Q: The target is a bacterial GIY-YIG domain-containing protein.

Target: MEYYVYIIYNEVHDKYYIGQTYSLEKRITEHNLGLSKYTSKYIGGWKMIYSEKFQTREDAMKRERFLKKQKSKNFYRKLANQFMGN

Starting minibinder: SRYLSKRERLRIARRVLREMRRIARAGDTSEAASDYAYSSFARLARIERYHPLSGEEEALIAESIALMRLVLLRAFKARGRKPGDEYGYDRQAQ

Predicted starting complex, target first:
């Protein structure tokens, strides 16, 4: 089973959301269809700007917790810029 | 290629809408129906991302999206899952 930590961004509302999933494609679809509690207020327009794959659920949970703790748009934007440059 | 002719875009959008209508009318909550909704949404989103769309294309896509939402909500309910739960897969993975 694959473990992904991701960041999505809604440009219209300037909102970031950090989550974990086994399928990036299914999860971005759920966000954009308004099926996720925290992102359903902003239906549509969510883009995957960062993702990271882990071998274990534990490592993914640690990373997700770290990213959520930052609470900084500048941090997420900088991370996403480095990710997109790859 | 990520660019499609208008004819091809309309063909895809119409096919997706027909299939989503059929799934919704039948009350199909199978994994196959859910997988179709997920993959079709991704296809339509890619089309929307890379093309300026006509009013007809937008209307077909908008109805398809509403049906995808309905179909996936039904499938989550049938499986005893909550949609939009950020830890949803955690409950499935345990």
């Amino acid at each position: 089973m694959e473990y992904y930590v991701y960041i999505i961004y809604n440009e219209v509302h300037d909102k970031y959301y950090i989550g974990q999933t086994y399928s990036l494609e299914k999860r971005i679809t759920e966000h954009n269809l308004g099926l996720s509690k925290y992102t359903s207020k902003y239906i549509g327009g969510w883009k995957m700007i960062y993702s990271e794959k882990f071998q274990t659920r534990e490592d993914a949970m640690k990373r997700e917790r770290f990213l959520k703790k930052q609470k900084s748009k500048n941090f997420y934007r900088k991370l996403a810029n480095q990710f997109m440059g790859n | 290629s990520r660019y499609l002719s208008k004819r091809e875009r309309l063909r895809i959008a119409r096919r997706v809408l027909r299939e989503m209508r059929r799934i919704a009318r039948a009350g199909d909550t199978s994994e196959a129906a859910s997988d179709y909704a997920y993959s079709s949404f991704a296809r339509l989103a890619r089309i929307e991302r890379y093309h300026p769309l006509s009013g007809e294309e937008e209307a077909l896509i908008a109805e398809s999206i509403a049906l995808m939402r309905l179909v996936l909500l039904r499938a989550f309910k049938a499986r005893g899952r909550k949609p939009g739960d950020e830890y949803g897969y955690d409950r499935q993975a345990q």

A: All structures and binding effects here are computed, not measured.

Q: Binder Y38 lies against target K26, T29 and E30, hydrogen-bonding to E30. Binder P83 touches target L35, while D85 and E86 lack steady partners. Does Y38F+P83G+D85E+E86H reduce affinity?

A: Yes, predicted affinity falls, so the start remains the working design. F38 keeps the packing without the hydrogen bond, and G83 lets go of target L35. These losses may outweigh E85's new salt bridge to target R27.

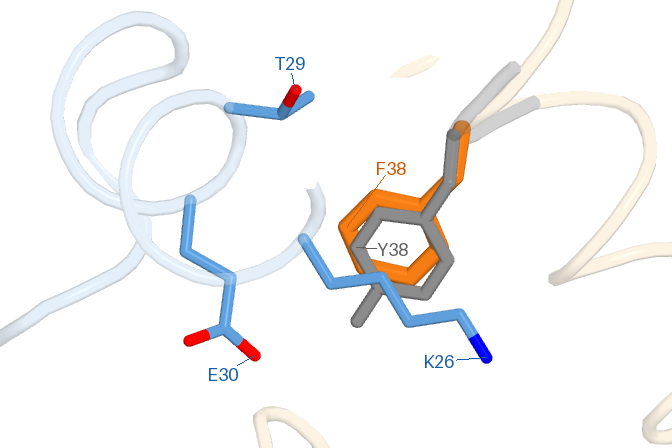
Y38F beside target K26, T29 and E30, with the old side chain gray, the new orange and the target blue. The close-ups each come from a single predicted structure, whose polar contacts are dashed; the discussion ignores those that don't recur across predictions.

Q: Binder R69 hydrogen-bonds to target L33's backbone and touches L35. G84 grazes target R27, D90 grazes target Q20, and D85 is free. Is R69Y+G84V+D85W+D90L favourable for binding?

A: It is predicted to be very unfavourable, with no reliable placement on the target. Losing arginine's backbone bond is one possible cause.

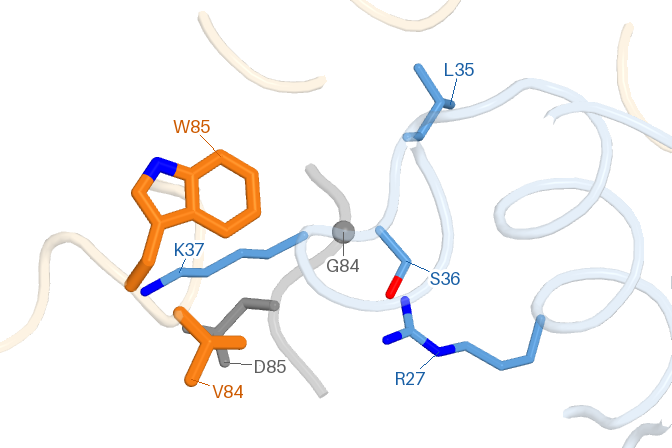
G84V and D85W overlaid on the earlier pose, near target R27, L35, S36 and K37.

Q: Binder loop residue P83 rests on target L35. Would P83D make the complex more or less stable?

A: More stable in the prediction, and it becomes the working design. D83 only brushes target L35, but the binder shifts, bringing F76 onto that leucine and R69 against target L33. Removing the rigid proline may let the neighbouring helix settle closer.

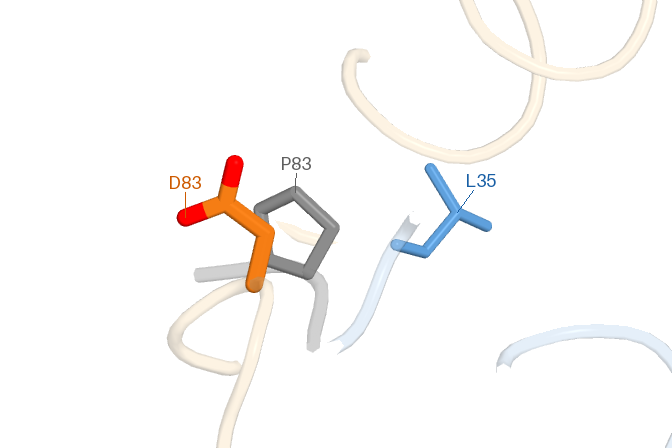
P83D beside target L35.

Q: Binder Y38 holds target K26, T29 and E30, and I65 meets target L33. G84 and Y87 skim target L35 and K68, respectively. Does Y38N+I65Y+G84W+Y87N reduce affinity?

A: Yes, predicted affinity drops sharply, and the binding mode becomes uncertain. Asparagine probably cannot replace the ring at 38, though the other mutations may contribute.

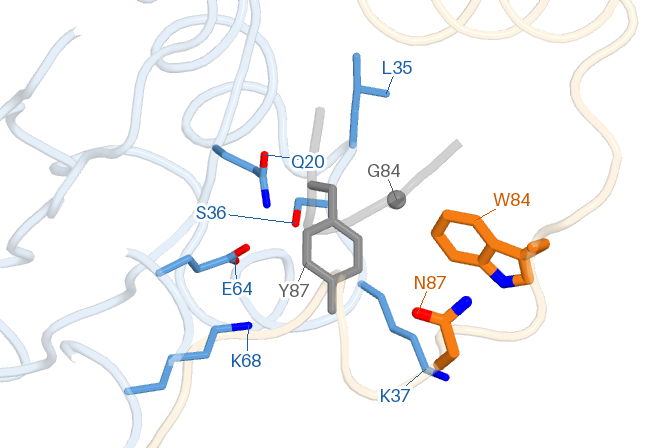
Y87N and G84W on the earlier pose, near target Q20, L35, E64 and K68.

Q: Binder F41 covers target T29, N32 and L33, and R81 pairs with target E30 near R27. G84 brushes target L35, and E86 target Y17 and Y38. Is F41L+R81Q+G84F+E86P favourable?

A: Strongly unfavourable, as modelled, with no convincing complex. Removing an aromatic ring and a salt bridge while stiffening the loop could all hurt.

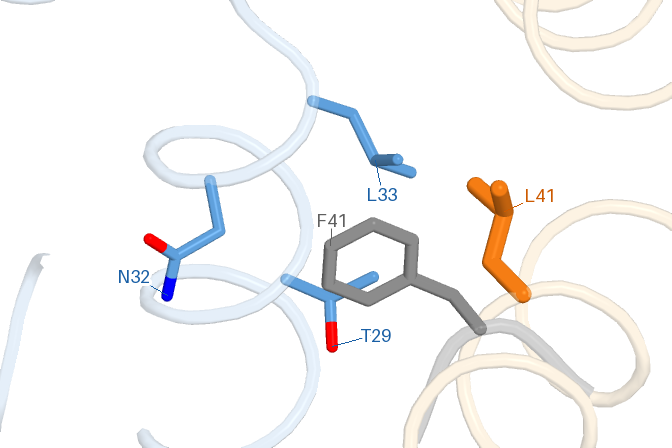
F41L beside target T29, N32 and L33.

Q: Binder F76 sits against target E30 and L35, while E86, Y87 and G88 lightly touch target Y17, Y38, K68 and R27. Would F76V+E86L+Y87V+G88E make the complex more or less stable?

A: Much less stable, by prediction, and its geometry is unresolved. Valine may be too short to fill F76's place, but this candidate does not isolate that effect.

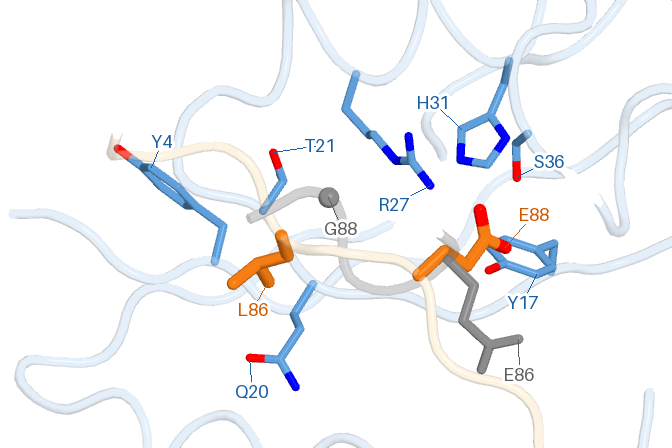
E86L and G88E on the earlier pose, near target Y17, Q20, T21 and R27.

Q: Does Y38E alone, replacing the binder ring that lies on target K26, T29 and E30, reduce affinity?

A: Yes, the computed loss is large, leaving no dependable pose. Glutamate removes the ring and would put negative charge beside target E30, probably turning a hydrogen bond into repulsion.

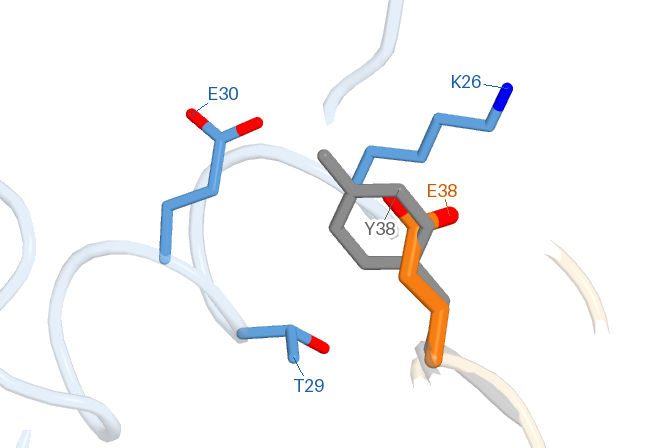
Y38E on the earlier pose, beside target K26, T29 and E30.

Q: Binder F41 contacts target T29, N32 and L33, and I65 shares that leucine. G84 grazes target L35, and A93 has no steady partner. Is F41Y+I65K+G84D+A93L favourable?

A: Favourable in the prediction, so this becomes the working design. In a shifted pose, Y41 covers target T29 and L33, and K65 still meets L33, presumably through its hydrocarbon stem. D84 forms a salt bridge with target R27, lies against S36 and K37, and hydrogen-bonds to K37's backbone. Binder L93 reaches target I18 and Y76. The broader interface may explain the gain, but no single mutation can take the credit.

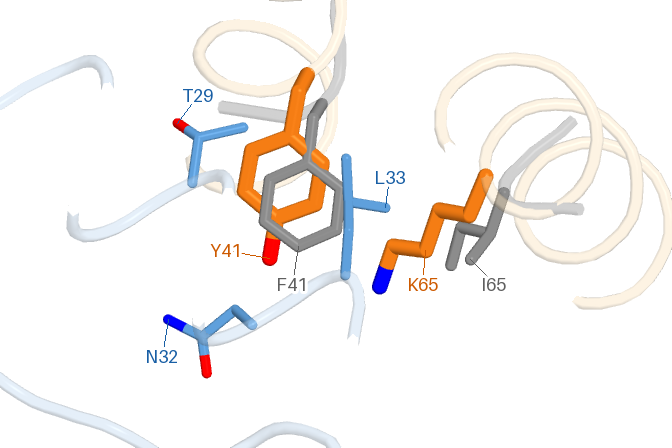
F41Y and I65K beside target T29, N32 and L33.

Q: Binder R69 bonds to the backbone of target L33 and G34 and, like L72, touches target L35. D84 engages target R27, S36 and K37, while binder E31 is free. Would E31N+R69Q+L72K+D84E make the complex more or less stable?

A: Far less stable, as computed, with no trustworthy arrangement. Glutamine may miss the backbone bonds, and lysine would bring charge to a hydrophobic contact.

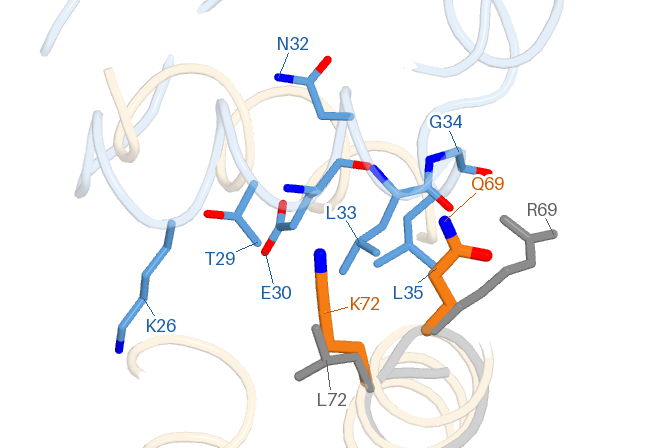
R69Q and L72K on the earlier pose, near target E30, L33, G34 and L35.

Q: Binder L93 leans on target I18 and Y76. Does L93I reduce affinity?

A: No, predicted affinity is about the same, and L93 stays. Isoleucine keeps target Y76 and trades I18 for K71, suggesting that either hydrophobic shape fits.

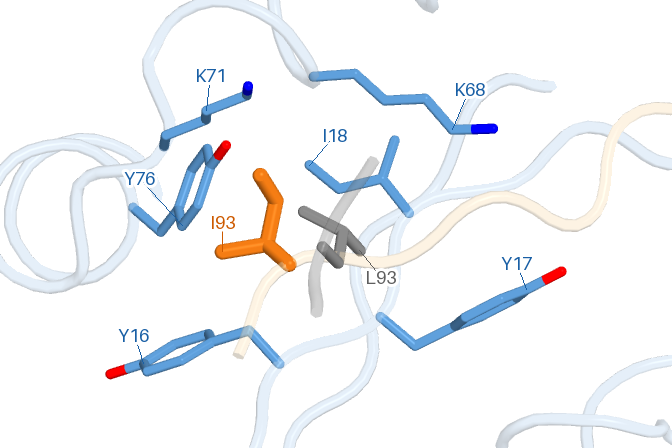
L93I near target I18, K71 and Y76.

Q: Binder Y87 touches and hydrogen-bonds to target R57. Is Y87R favourable or unfavourable?

A: Neither; it looks neutral in the prediction and is not kept. The pose moves, placing R87 against target Q20 and Y22 and bonding Q94's backbone to that of target Y16. New contacts may offset the lost ones.

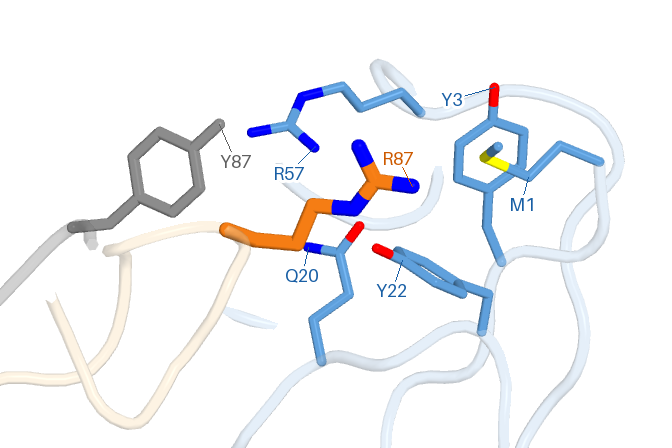
Y87R near target Q20, Y22 and R57, with the old binder overlaid on the new pose.

Q: Binder M68, in the third helix, presses on target L33. Would M68L make the complex more or less stable?

A: Less stable, as modelled. Leucine still touches target L33, but the binder shifts. Flexible methionine may fit there better than a branched side chain.

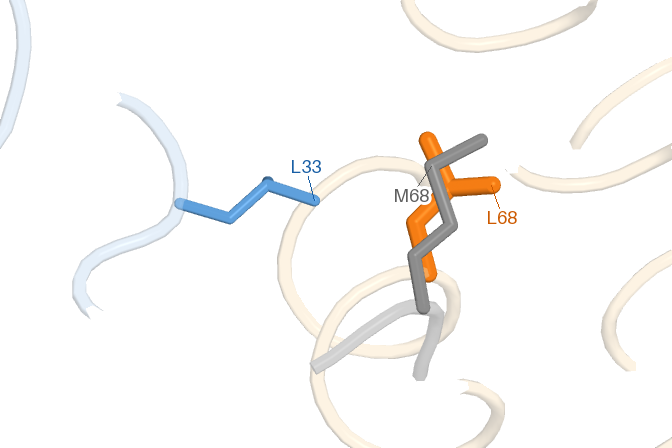
M68L beside target L33.

Q: Binder E31, in the second helix, makes no lasting target contact. Does E31V reduce affinity?

A: No, expected affinity holds about level, and E31 stays. Despite a pose shift, valine also finds no partner, which probably explains the tolerance.

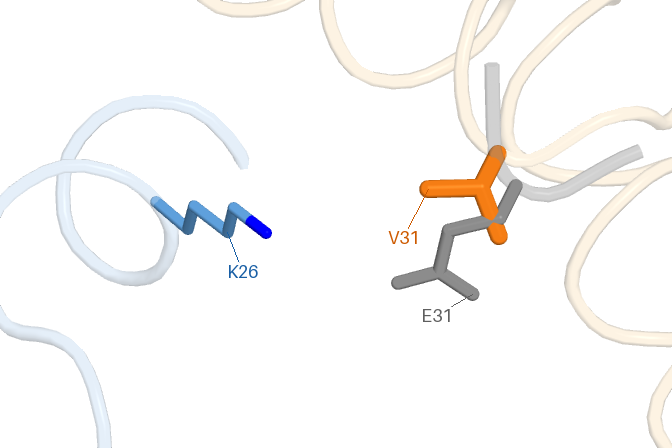
E31V near target K26.

Q: Binder Y38 and R81 both engage target E30, M68 meets target L33, and Y87 bonds to target R57. Is Y38F+M68H+R81S+Y87F favourable?

A: It is predicted to be highly unfavourable, and no clear pose emerges. Losing both polar links to target E30 while putting histidine against a leucine is a plausible explanation.

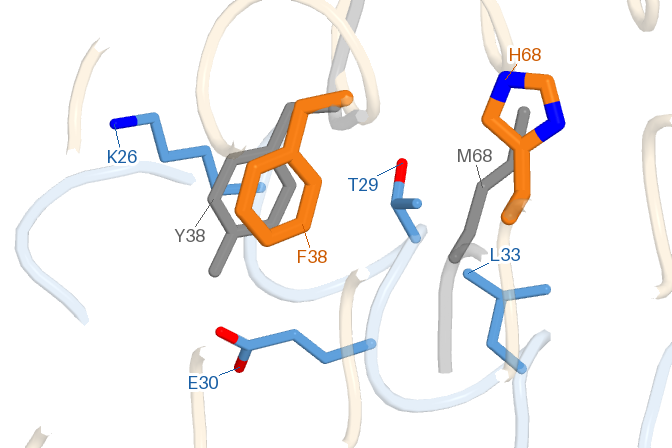
Y38F and M68H beside target K26, T29, E30 and L33.

Q: Would Y87K, replacing the binder's partner for target R57, make the complex more or less stable?

A: About equally stable, by prediction, so Y87 stays. K87 finds no steady contact and M68 leaves target L33, but the shifted loop reaches target T21, Y22 and L35, perhaps compensating.

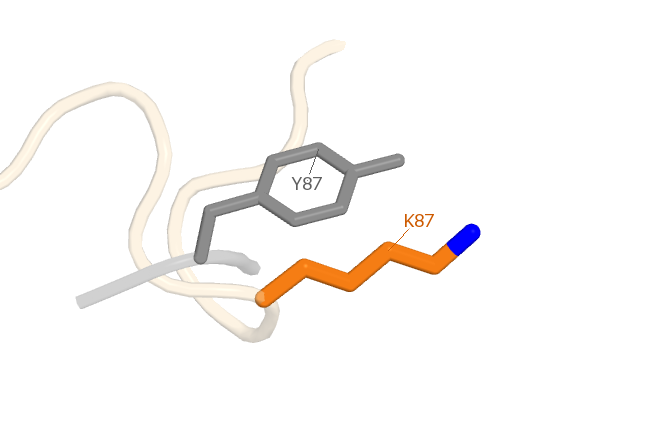
Y87K with the old binder overlaid on the new pose and no target residue near enough to draw.

Q: Binder D84 pairs with target R27 and contacts S36 and K37. Does reverting it with D84G reduce affinity?

A: No, computed affinity is roughly unchanged, and the working design keeps D84. Glycine only grazes target R27, while binder E86 and Y87 move onto target T21. The aspartate's contacts therefore seem dispensable.

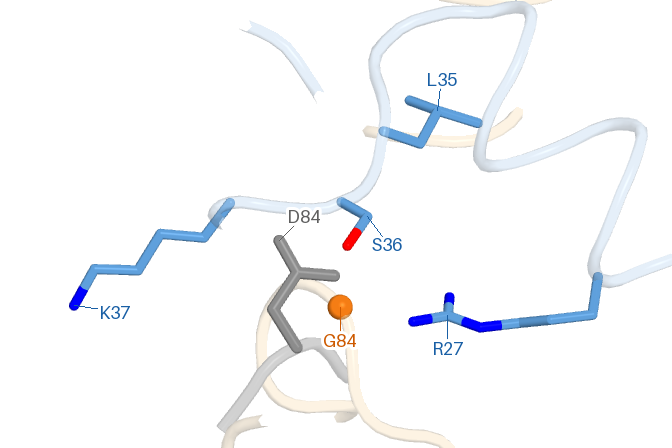
D84G near target R27, L35, S36 and K37.

Q: Binder L73 rests against target L35. Is L73M favourable or unfavourable?

A: Neither, as modelled, and L73 stays. Methionine keeps that contact in a shifted pose, apparently supplying similar hydrophobic surface.

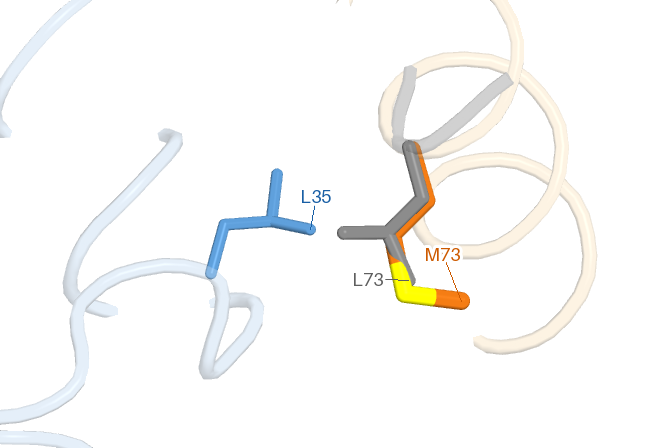
L73M beside target L35.

Q: Binder K65 touches target L33, F76 covers target E30 and L35, R81 pairs with target E30, and Y87 bonds to target R57. Would K65Y+F76L+R81A+Y87F make the complex more or less stable?

A: Less stable in the prediction. Y65 retains target L33 and F87 finds target Q20, but binder L76, A81 and M68 all lose their contacts. Thinner coverage of the central patch is the likely cost.

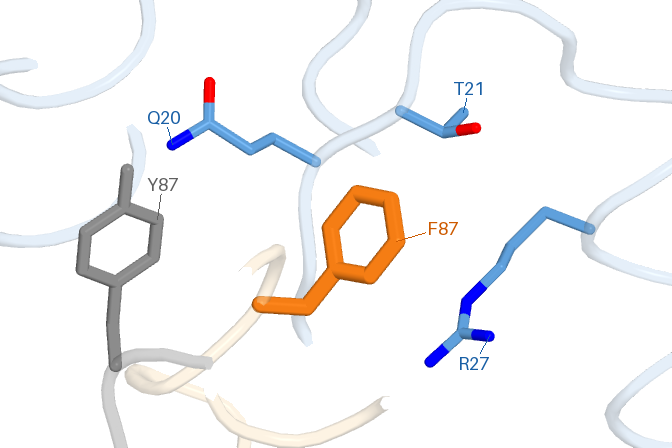
Y87F near target Q20, T21 and R27, with the old binder overlaid on the new pose.

Q: Which design comes out best overall?

A: The one carrying P83D and F41Y+I65K+G84D+A93L. It is predicted to bind far better than the start, with a confidently modelled interface.

Final design: SRYLSKRERLRIARRVLREMRRIARAGDTSEAASDYAYSSYARLARIERYHPLSGEEEALIAESKALMRLVLLRAFKARGRKDDDEYGYDRQLQ

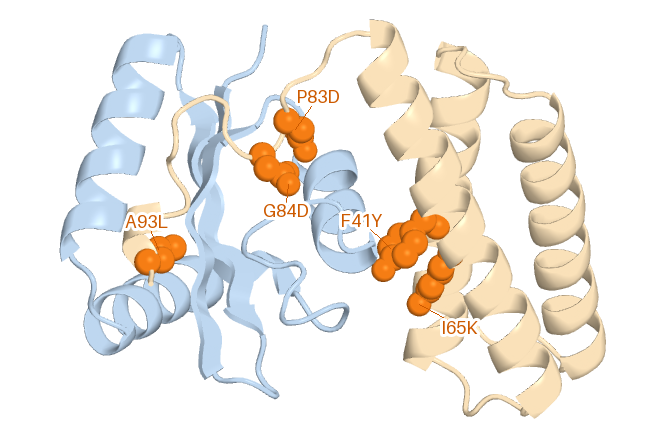
The final complex, with the target pale blue, the binder pale orange and the mutated side chains as orange spheres.

Q: What does this target want from a binder?

A: The predictions favour nonpolar packing around target L33 and L35. Binder Y41, K65 and M68 surround the first, with methionine preferred to leucine at 68. L72, F76 and leucine or methionine at 73 cover the second.

Around that patch they favour matched polar groups: binder Y38 and R81 for target E30, D35 for target K26, and R69 for the backbone of target L33 and G34. Aspartate is preferred to proline at binder position 83, while 31, 84, 87 and 93 tolerate the single substitutions tried.

They argue against an acid at binder position 38. Shortening 69, 76 or 81, or putting charge at 72, also looks risky, though that evidence comes only from combined mutations.